# Mutating a minibinder against TsaE

A glutamate on a helix of the target meets two binder side chains at once, an arginine and a tyrosine. It belongs to an acidic patch of helices and loops on TsaE, a tRNA threonylcarbamoyladenosine biosynthesis protein from Pirellulaceae.

Target sequence: MTTLTLSNIDLARLDKLASAIVAGFPSRAVIGLVGTLGAGKTTFTQALAAAMGIDPEDVTSPTFTLLSSYAARLPSGEIQLHHLDAYRIGDEDEFLELGVEELFEAPRSWTLIEWADRVESVLPTETLWITMEVDPAGGESPARIVTFASEDAVWRPALESLRRDAQSWGAVVR

Starting binder: LNREEARIYLKPLWKLFKLVFRQAQKLSKNEGNKERGLIFYKQMDKAVYYLDVKKAEETFRDYLEFVRDNVLKEQ

This is the structural model for those sequences.
Amino acid sequence: MTTLTLSNIDLARLDKLASAIVAGFPSRAVIGLVGTLGAGKTTFTQALAAAMGIDPEDVTSPTFTLLSSYAARLPSGEIQLHHLDAYRIGDEDEFLELGVEELFEAPRSWTLIEWADRVESVLPTETLWITMEVDPAGGESPARIVTFASEDAVWRPALESLRRDAQSWGAVVR
Amino acid sequence: LNREEARIYLKPLWKLFKLVFRQAQKLSKNEGNKERGLIFYKQMDKAVYYLDVKKAEETFRDYLEFVRDNVLKEQ
């Protein structure tokens, strides 16, 4: 089990977080994005898209669970970004009918799943979980708490690098 | 088995499991059997990911027995 929790993530730090993720994460990834409605999952996805050279206006929250795919750029080269939203998926079987398992195995691809906890049972073991929470005591600043977790140690180097970067921009690191 | 040999063996085993799994889930008439099937799915995913050939074979065998005894016979 590998975890990293970042607090005090406002909008400016969200852009820095997206940039650090794009710079440091591997070229193949399955990422589960979890959080309540309004926690900033779509804003985060748009920040990632912008960091990968995708027009963030082309990336919107899917209202009725669709797969959208984009040509994206990492420092290591071009990849595909597959964006899914499981919010309205009825069950794991319906999710699998989208053909998502081939996406999980594809080299040089990121599969980013909003509301991924709804389909957790069929996500791969190496999935990186990103949980976004609003700080309930946040008052004037709508800061977020962003938690990274994976049961697989393959993520440890990427999360250690992210930890160091986040300290330099004033995020609170746990 | 070395890691490369395990990967070569486990890839088609995993594909076959998923084909059976998809059909068994469609045939399952109660949520309890659907949930038990998902437990097997996760166990197989872990076994394949960690290249645990023995665990993958045991899990698939136990899954087939579960399907025979709980999904097919209670249609």

Every structure and every shift in binding described here comes from computation, not experiment. Each design mutates the template, the best binder so far. The binder has 75 residues, so higher numbers always belong to the target, and lower ones are the binder's unless stated otherwise.

## Tyrosine 50 to valine

Problem: Tyr50, on binder helix 2, rests against target Thr125. What happens with a smaller valine?

Solution: Predicted binding is about the same, and the template stays. The binder adopts a different pose, with Val50 against target Gly38, so valine may not be an equal substitute in the original arrangement.

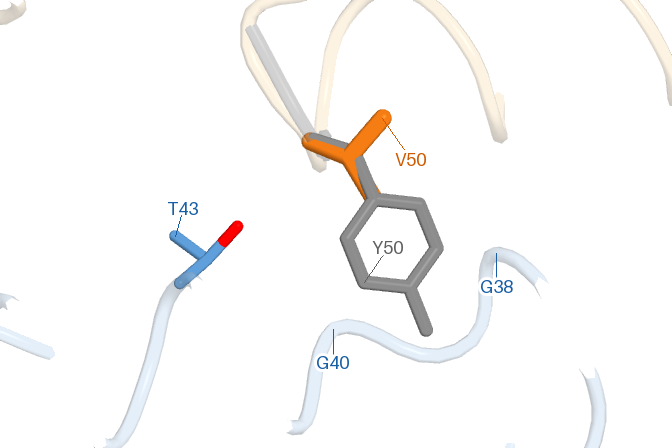
Tyrosine 50 (gray) to valine (orange) near target Gly38, Gly40 and Thr43 (blue), with the old binder laid onto the new pose. Only one of the repeated predictions is pictured each time, with dashes for its possible hydrogen bonds; only those that persist from model to model count as bonds in the text.

## Leucine 38 to methionine

Problem: Leu38, on helix 2, lies against target Glu92 and Ser121. How does methionine compare?

Solution: The design is predicted to bind worse and cannot be placed reliably. Both side chains are nonpolar, so leucine's branched, less flexible shape may matter.

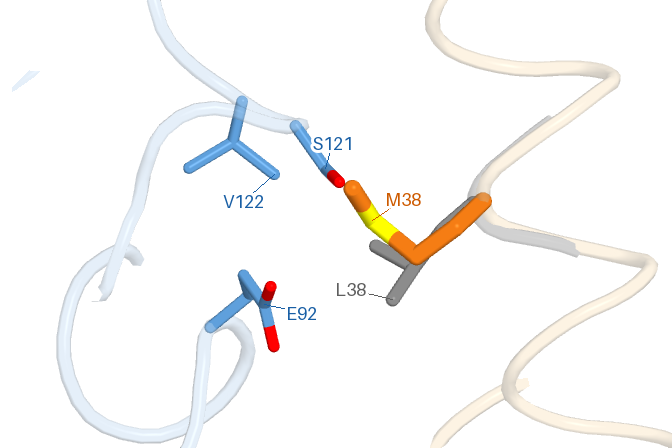
Leucine 38 to methionine, overlaid on the template's pose beside target Glu92, Ser121 and Val122.

## Aspartate 45 to alanine

Problem: Asp45, on helix 2, touches target Pro124 and hydrogen-bonds to the backbone and side chain of Thr125. What does alanine do?

Solution: It brings a predicted loss, with an uncertain pose. A methyl group cannot make those hydrogen bonds, which probably anchor the binder to this loop.

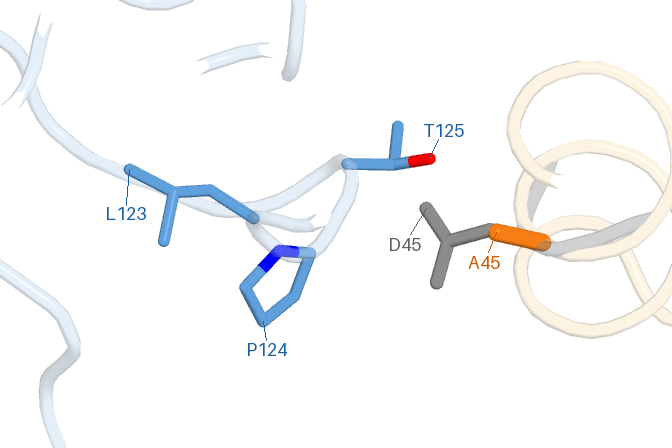
Aspartate 45 to alanine, overlaid on the template's pose beside target Leu123, Pro124 and Thr125.

## Tyrosine 50 to aspartate

Problem: What if Tyr50, lying against target Thr125, becomes aspartate?

Solution: The mutation is computed to be unfavorable, and no dependable pose emerges. Aspartate removes the ring and adds a charge that nearby target Glu151 and Asp152 may repel.

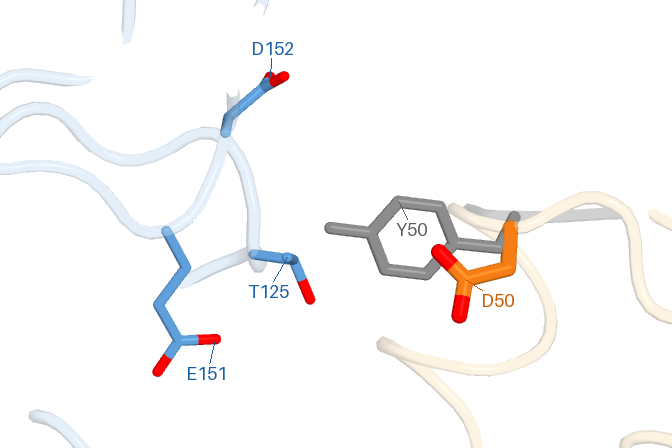
Tyrosine 50 to aspartate, with target Thr125, Glu151 and Asp152.

## Arginine 22 to serine, tyrosine 49 to serine

Problem: Arg22, on helix 1, forms a salt bridge with target Glu101. Tyr49, on helix 2, touches target Thr125, Glu126 and Asp152, hydrogen-bonding to the last. What if both become serine?

Solution: The pair is predicted to bind worse, leaving the placement unclear. Serine is probably too short for either role, but the two effects cannot be separated.

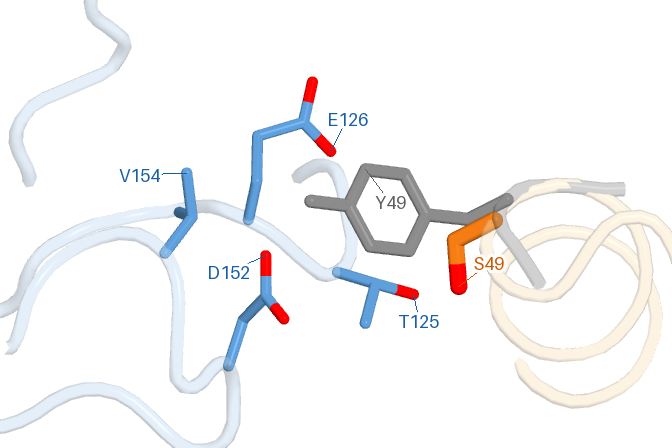
Tyrosine 49 to serine, overlaid on the template's pose beside target Thr125, Glu126 and Asp152.

## Arginine 22 to alanine, tyrosine 41 to arginine

Problem: Target Glu101 pairs with Arg22 and accepts a hydrogen bond from Tyr41, a helix 2 residue that also touches target Val122. How do alanine at 22 and arginine at 41 fare?

Solution: The result is a predicted loss, without a trustworthy pose. An arginine at 41 apparently cannot make up for the original pair.

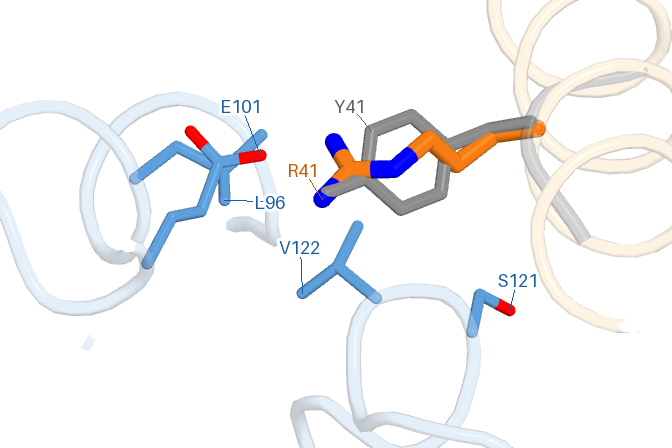
Tyrosine 41 to arginine, overlaid on the template's pose beside target Leu96, Glu101 and Val122.

## Arginine 22 to methionine, tyrosine 41 to glutamate

Problem: What if the same partners of target Glu101, Arg22 and Tyr41, become methionine and glutamate?

Solution: This design is computed to be unfavorable, and its contacts are uncertain. Removing a positive charge and adding a negative one beside Glu101 plausibly hurts, though neither mutation is tested alone.

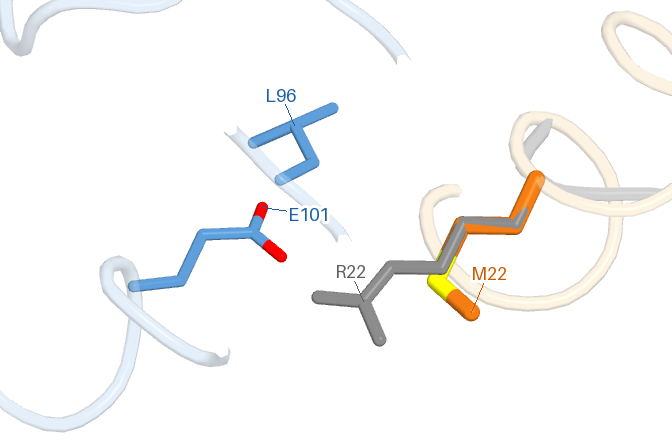
Arginine 22 to methionine, overlaid on the template's pose beside target Leu96 and Glu101.

## Phenylalanine 21 to methionine, lysine 26 to arginine

Problem: On helix 1, Phe21 presses against target Leu96, and Lys26 forms a salt bridge with Glu97. What follows from methionine at 21 and arginine at 26?

Solution: Predicted binding worsens, and the pose is unresolved. Since arginine keeps the charge, the lost ring is a plausible cause, but either mutation could be responsible.

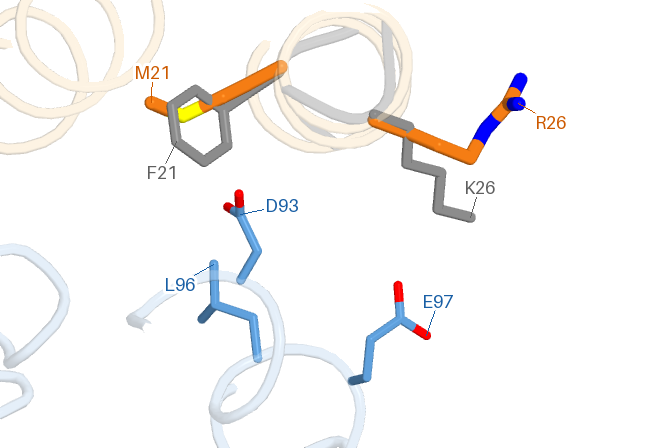
Phenylalanine 21 to methionine and lysine 26 to arginine, overlaid on the template's pose beside target Asp93, Leu96 and Glu97.

## Glutamine 25 to tyrosine, lysine 42 to valine

Problem: Gln25, on helix 1, touches and hydrogen-bonds to target Asp93. Lys42, on helix 2, hydrogen-bonds to the backbone of target Leu123. How do tyrosine at 25 and valine at 42 compare?

Solution: Together they give a predicted loss and no reliable placement. Valine's side chain cannot donate a hydrogen bond, and tyrosine may be too bulky beside Asp93; their separate costs are unknown.

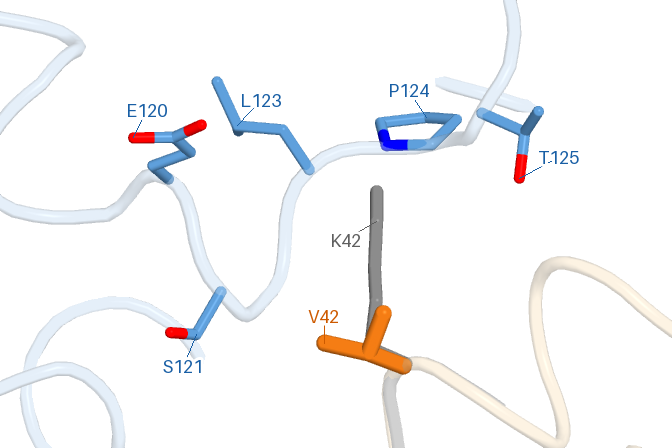
Lysine 42 to valine, overlaid on the template's pose beside target Glu120, Ser121 and Leu123.

## Aspartate 45 to threonine, tyrosine 50 to alanine

Problem: Asp45 hydrogen-bonds to target Thr125, and Tyr50 leans on it. What do threonine at 45 and alanine at 50 do?

Solution: The design is predicted to bind worse, with its position in doubt. The mutations may jointly loosen the hold on Thr125. The starting binder remains the template.

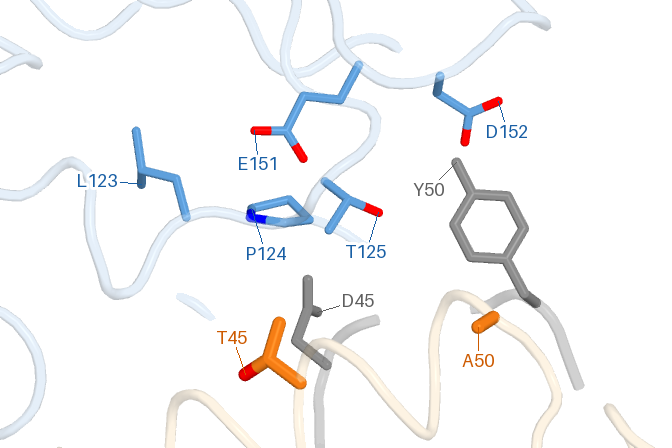
Aspartate 45 to threonine and tyrosine 50 to alanine, with target Pro124, Thr125 and Asp152.

## Glutamate 35 to lysine

Problem: Glu35, on helix 2, has no lasting contact with the target. What does reversing its charge with lysine do?

Solution: The mutation is computed to be favorable, and this design becomes the template. Lys35 makes no lasting contact either. Elsewhere, Tyr50 gains a hydrogen bond to target Asp152, while Lys34 loses its salt bridge with target Asp93. These contacts do not clearly explain the result; longer-range attraction to the acidic surface might.

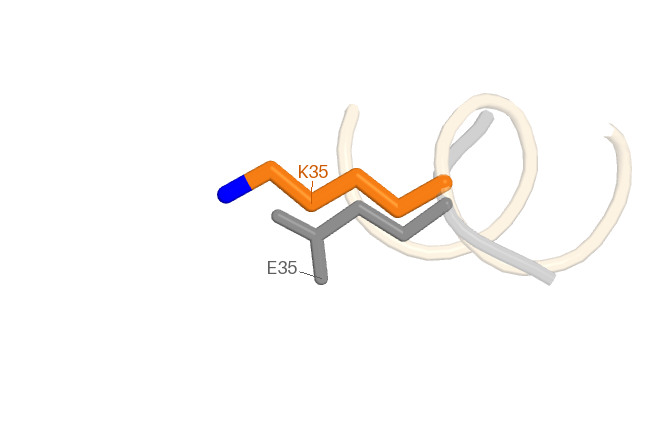
Glutamate 35 to lysine, with no target residue close enough to draw.

## Lysine 18 to arginine

Problem: In the new template, Lys18 on helix 1 forms salt bridges with target Glu101 and Glu105. How does arginine compare?

Solution: The design is predicted to bind better, and Arg18 joins Lys35 in the template. Arginine keeps both bridges and also lies against Glu101. With charge unchanged, its broad, flat guanidinium group probably fits the two glutamates more closely.

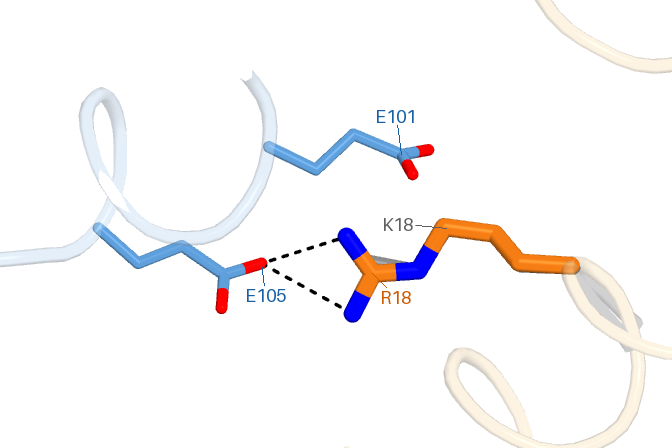
Lysine 18 to arginine, with target Glu101 and Glu105.

## Lysine 26 to methionine

Problem: Lys26 now only grazes target Glu97. What happens with methionine, similar in size but uncharged?

Solution: A predicted loss follows, so lysine stays. Met26 has no persistent target contact. Positive charge near Glu97 may help even without a close salt bridge.

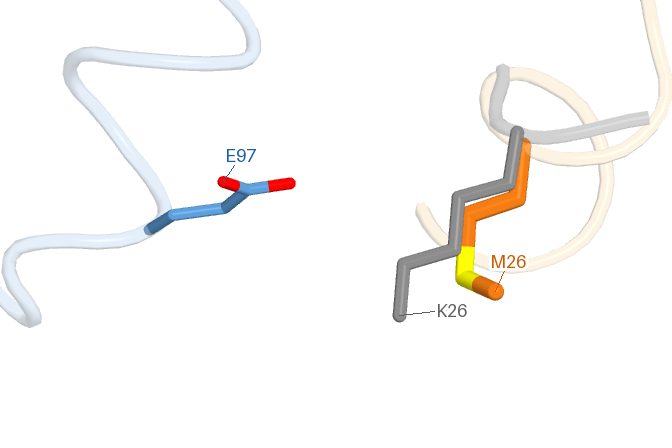
Lysine 26 to methionine, with target Glu97.

## Tyrosine 49 to histidine, aspartate 69 to glutamate

Problem: Tyr49 sits against target Thr125, Glu126 and Asp152, hydrogen-bonding to Asp152. Asp69, on helix 3, makes no regular target contact. How do histidine at 49 and glutamate at 69 fare?

Solution: They bring a predicted gain, and both enter the template. His49 keeps tyrosine's contacts and adds a hydrogen bond to Glu126. Lys42 now also touches target Ser121 and hydrogen-bonds to the backbone of Glu120, while Tyr50 loses its bond to Asp152. Histidine's two ring nitrogens may suit the neighboring acids, but its contribution is not isolated from that of Glu69.

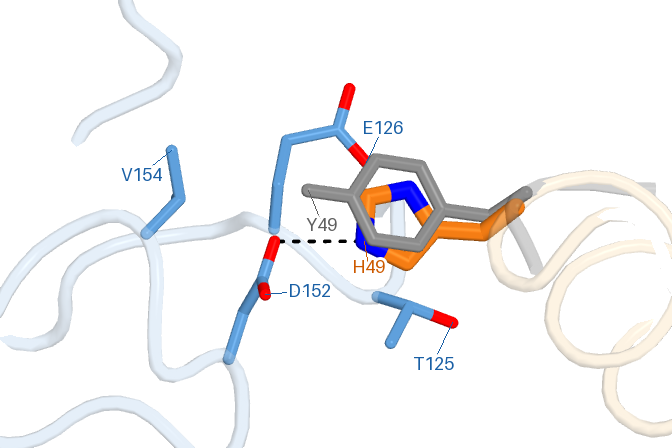
Tyrosine 49 to histidine, with target Thr125, Glu126, Asp152 and Val154.

## Glutamine 25 to glutamate

Problem: Gln25 still touches and hydrogen-bonds to target Asp93. What does the similarly shaped glutamate do?

Solution: The design is predicted to bind far worse, and glutamine stays. Glu25 still touches Asp93, but the hydrogen bond is gone and two negative charges sit close together. Trading a donor for repulsion likely explains the large drop.

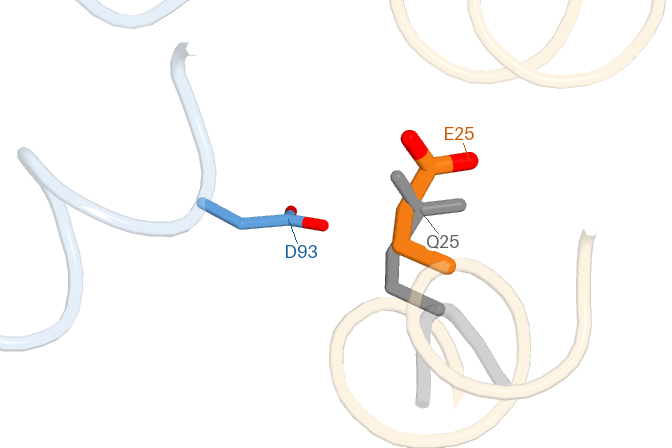
Glutamine 25 to glutamate, with target Asp93.

## What this target wants

The best design overall carries lysine 18 to arginine, glutamate 35 to lysine, tyrosine 49 to histidine and aspartate 69 to glutamate. It is predicted to bind far better than the start, with a confidently modelled interface.

Final binder: LNREEARIYLKPLWKLFRLVFRQAQKLSKNEGNKKRGLIFYKQMDKAVHYLDVKKAEETFRDYLEFVRENVLKEQ

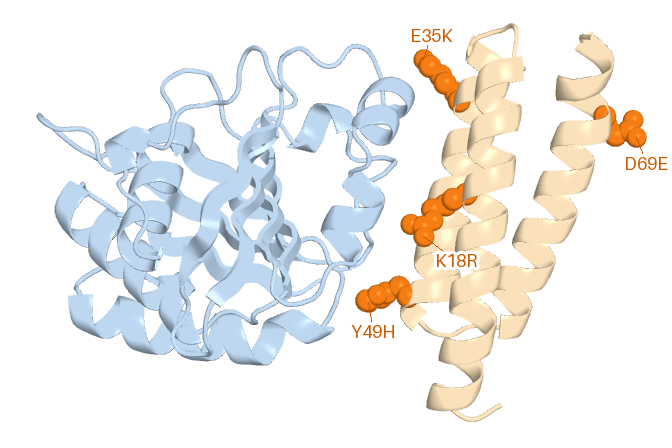
The final complex, with the target pale blue, the binder pale orange and the mutated side chains as orange spheres.

On helix 1, the predictions favor arginines at 18 and 22 facing target Glu101, with Arg18 also reaching Glu105, and a neutral hydrogen-bond donor at 25 facing Asp93. Nonpolar contact comes from Phe21 and Tyr41 against target Leu96, and from branched Leu38 against Glu92 and Ser121.

Along the target's loops, they favor Lys42 bonding to backbone, Asp45 holding Thr125, and a polar ring at 49 reaching Glu126 and Asp152. Tyr50 rests on Thr125, and Lys46, never mutated, pairs with Glu151. Positions 21, 22, 41, 42 and 49 change only in double mutations, so their individual preferences are less certain.

The predictions argue against acids at 25 or 50, methionine at 38, and trimming side chains that make hydrogen bonds. They favor positive charge at the margins, as at 26 and 35, while keeping an acid where it has specific hydrogen-bond partners, as at 45.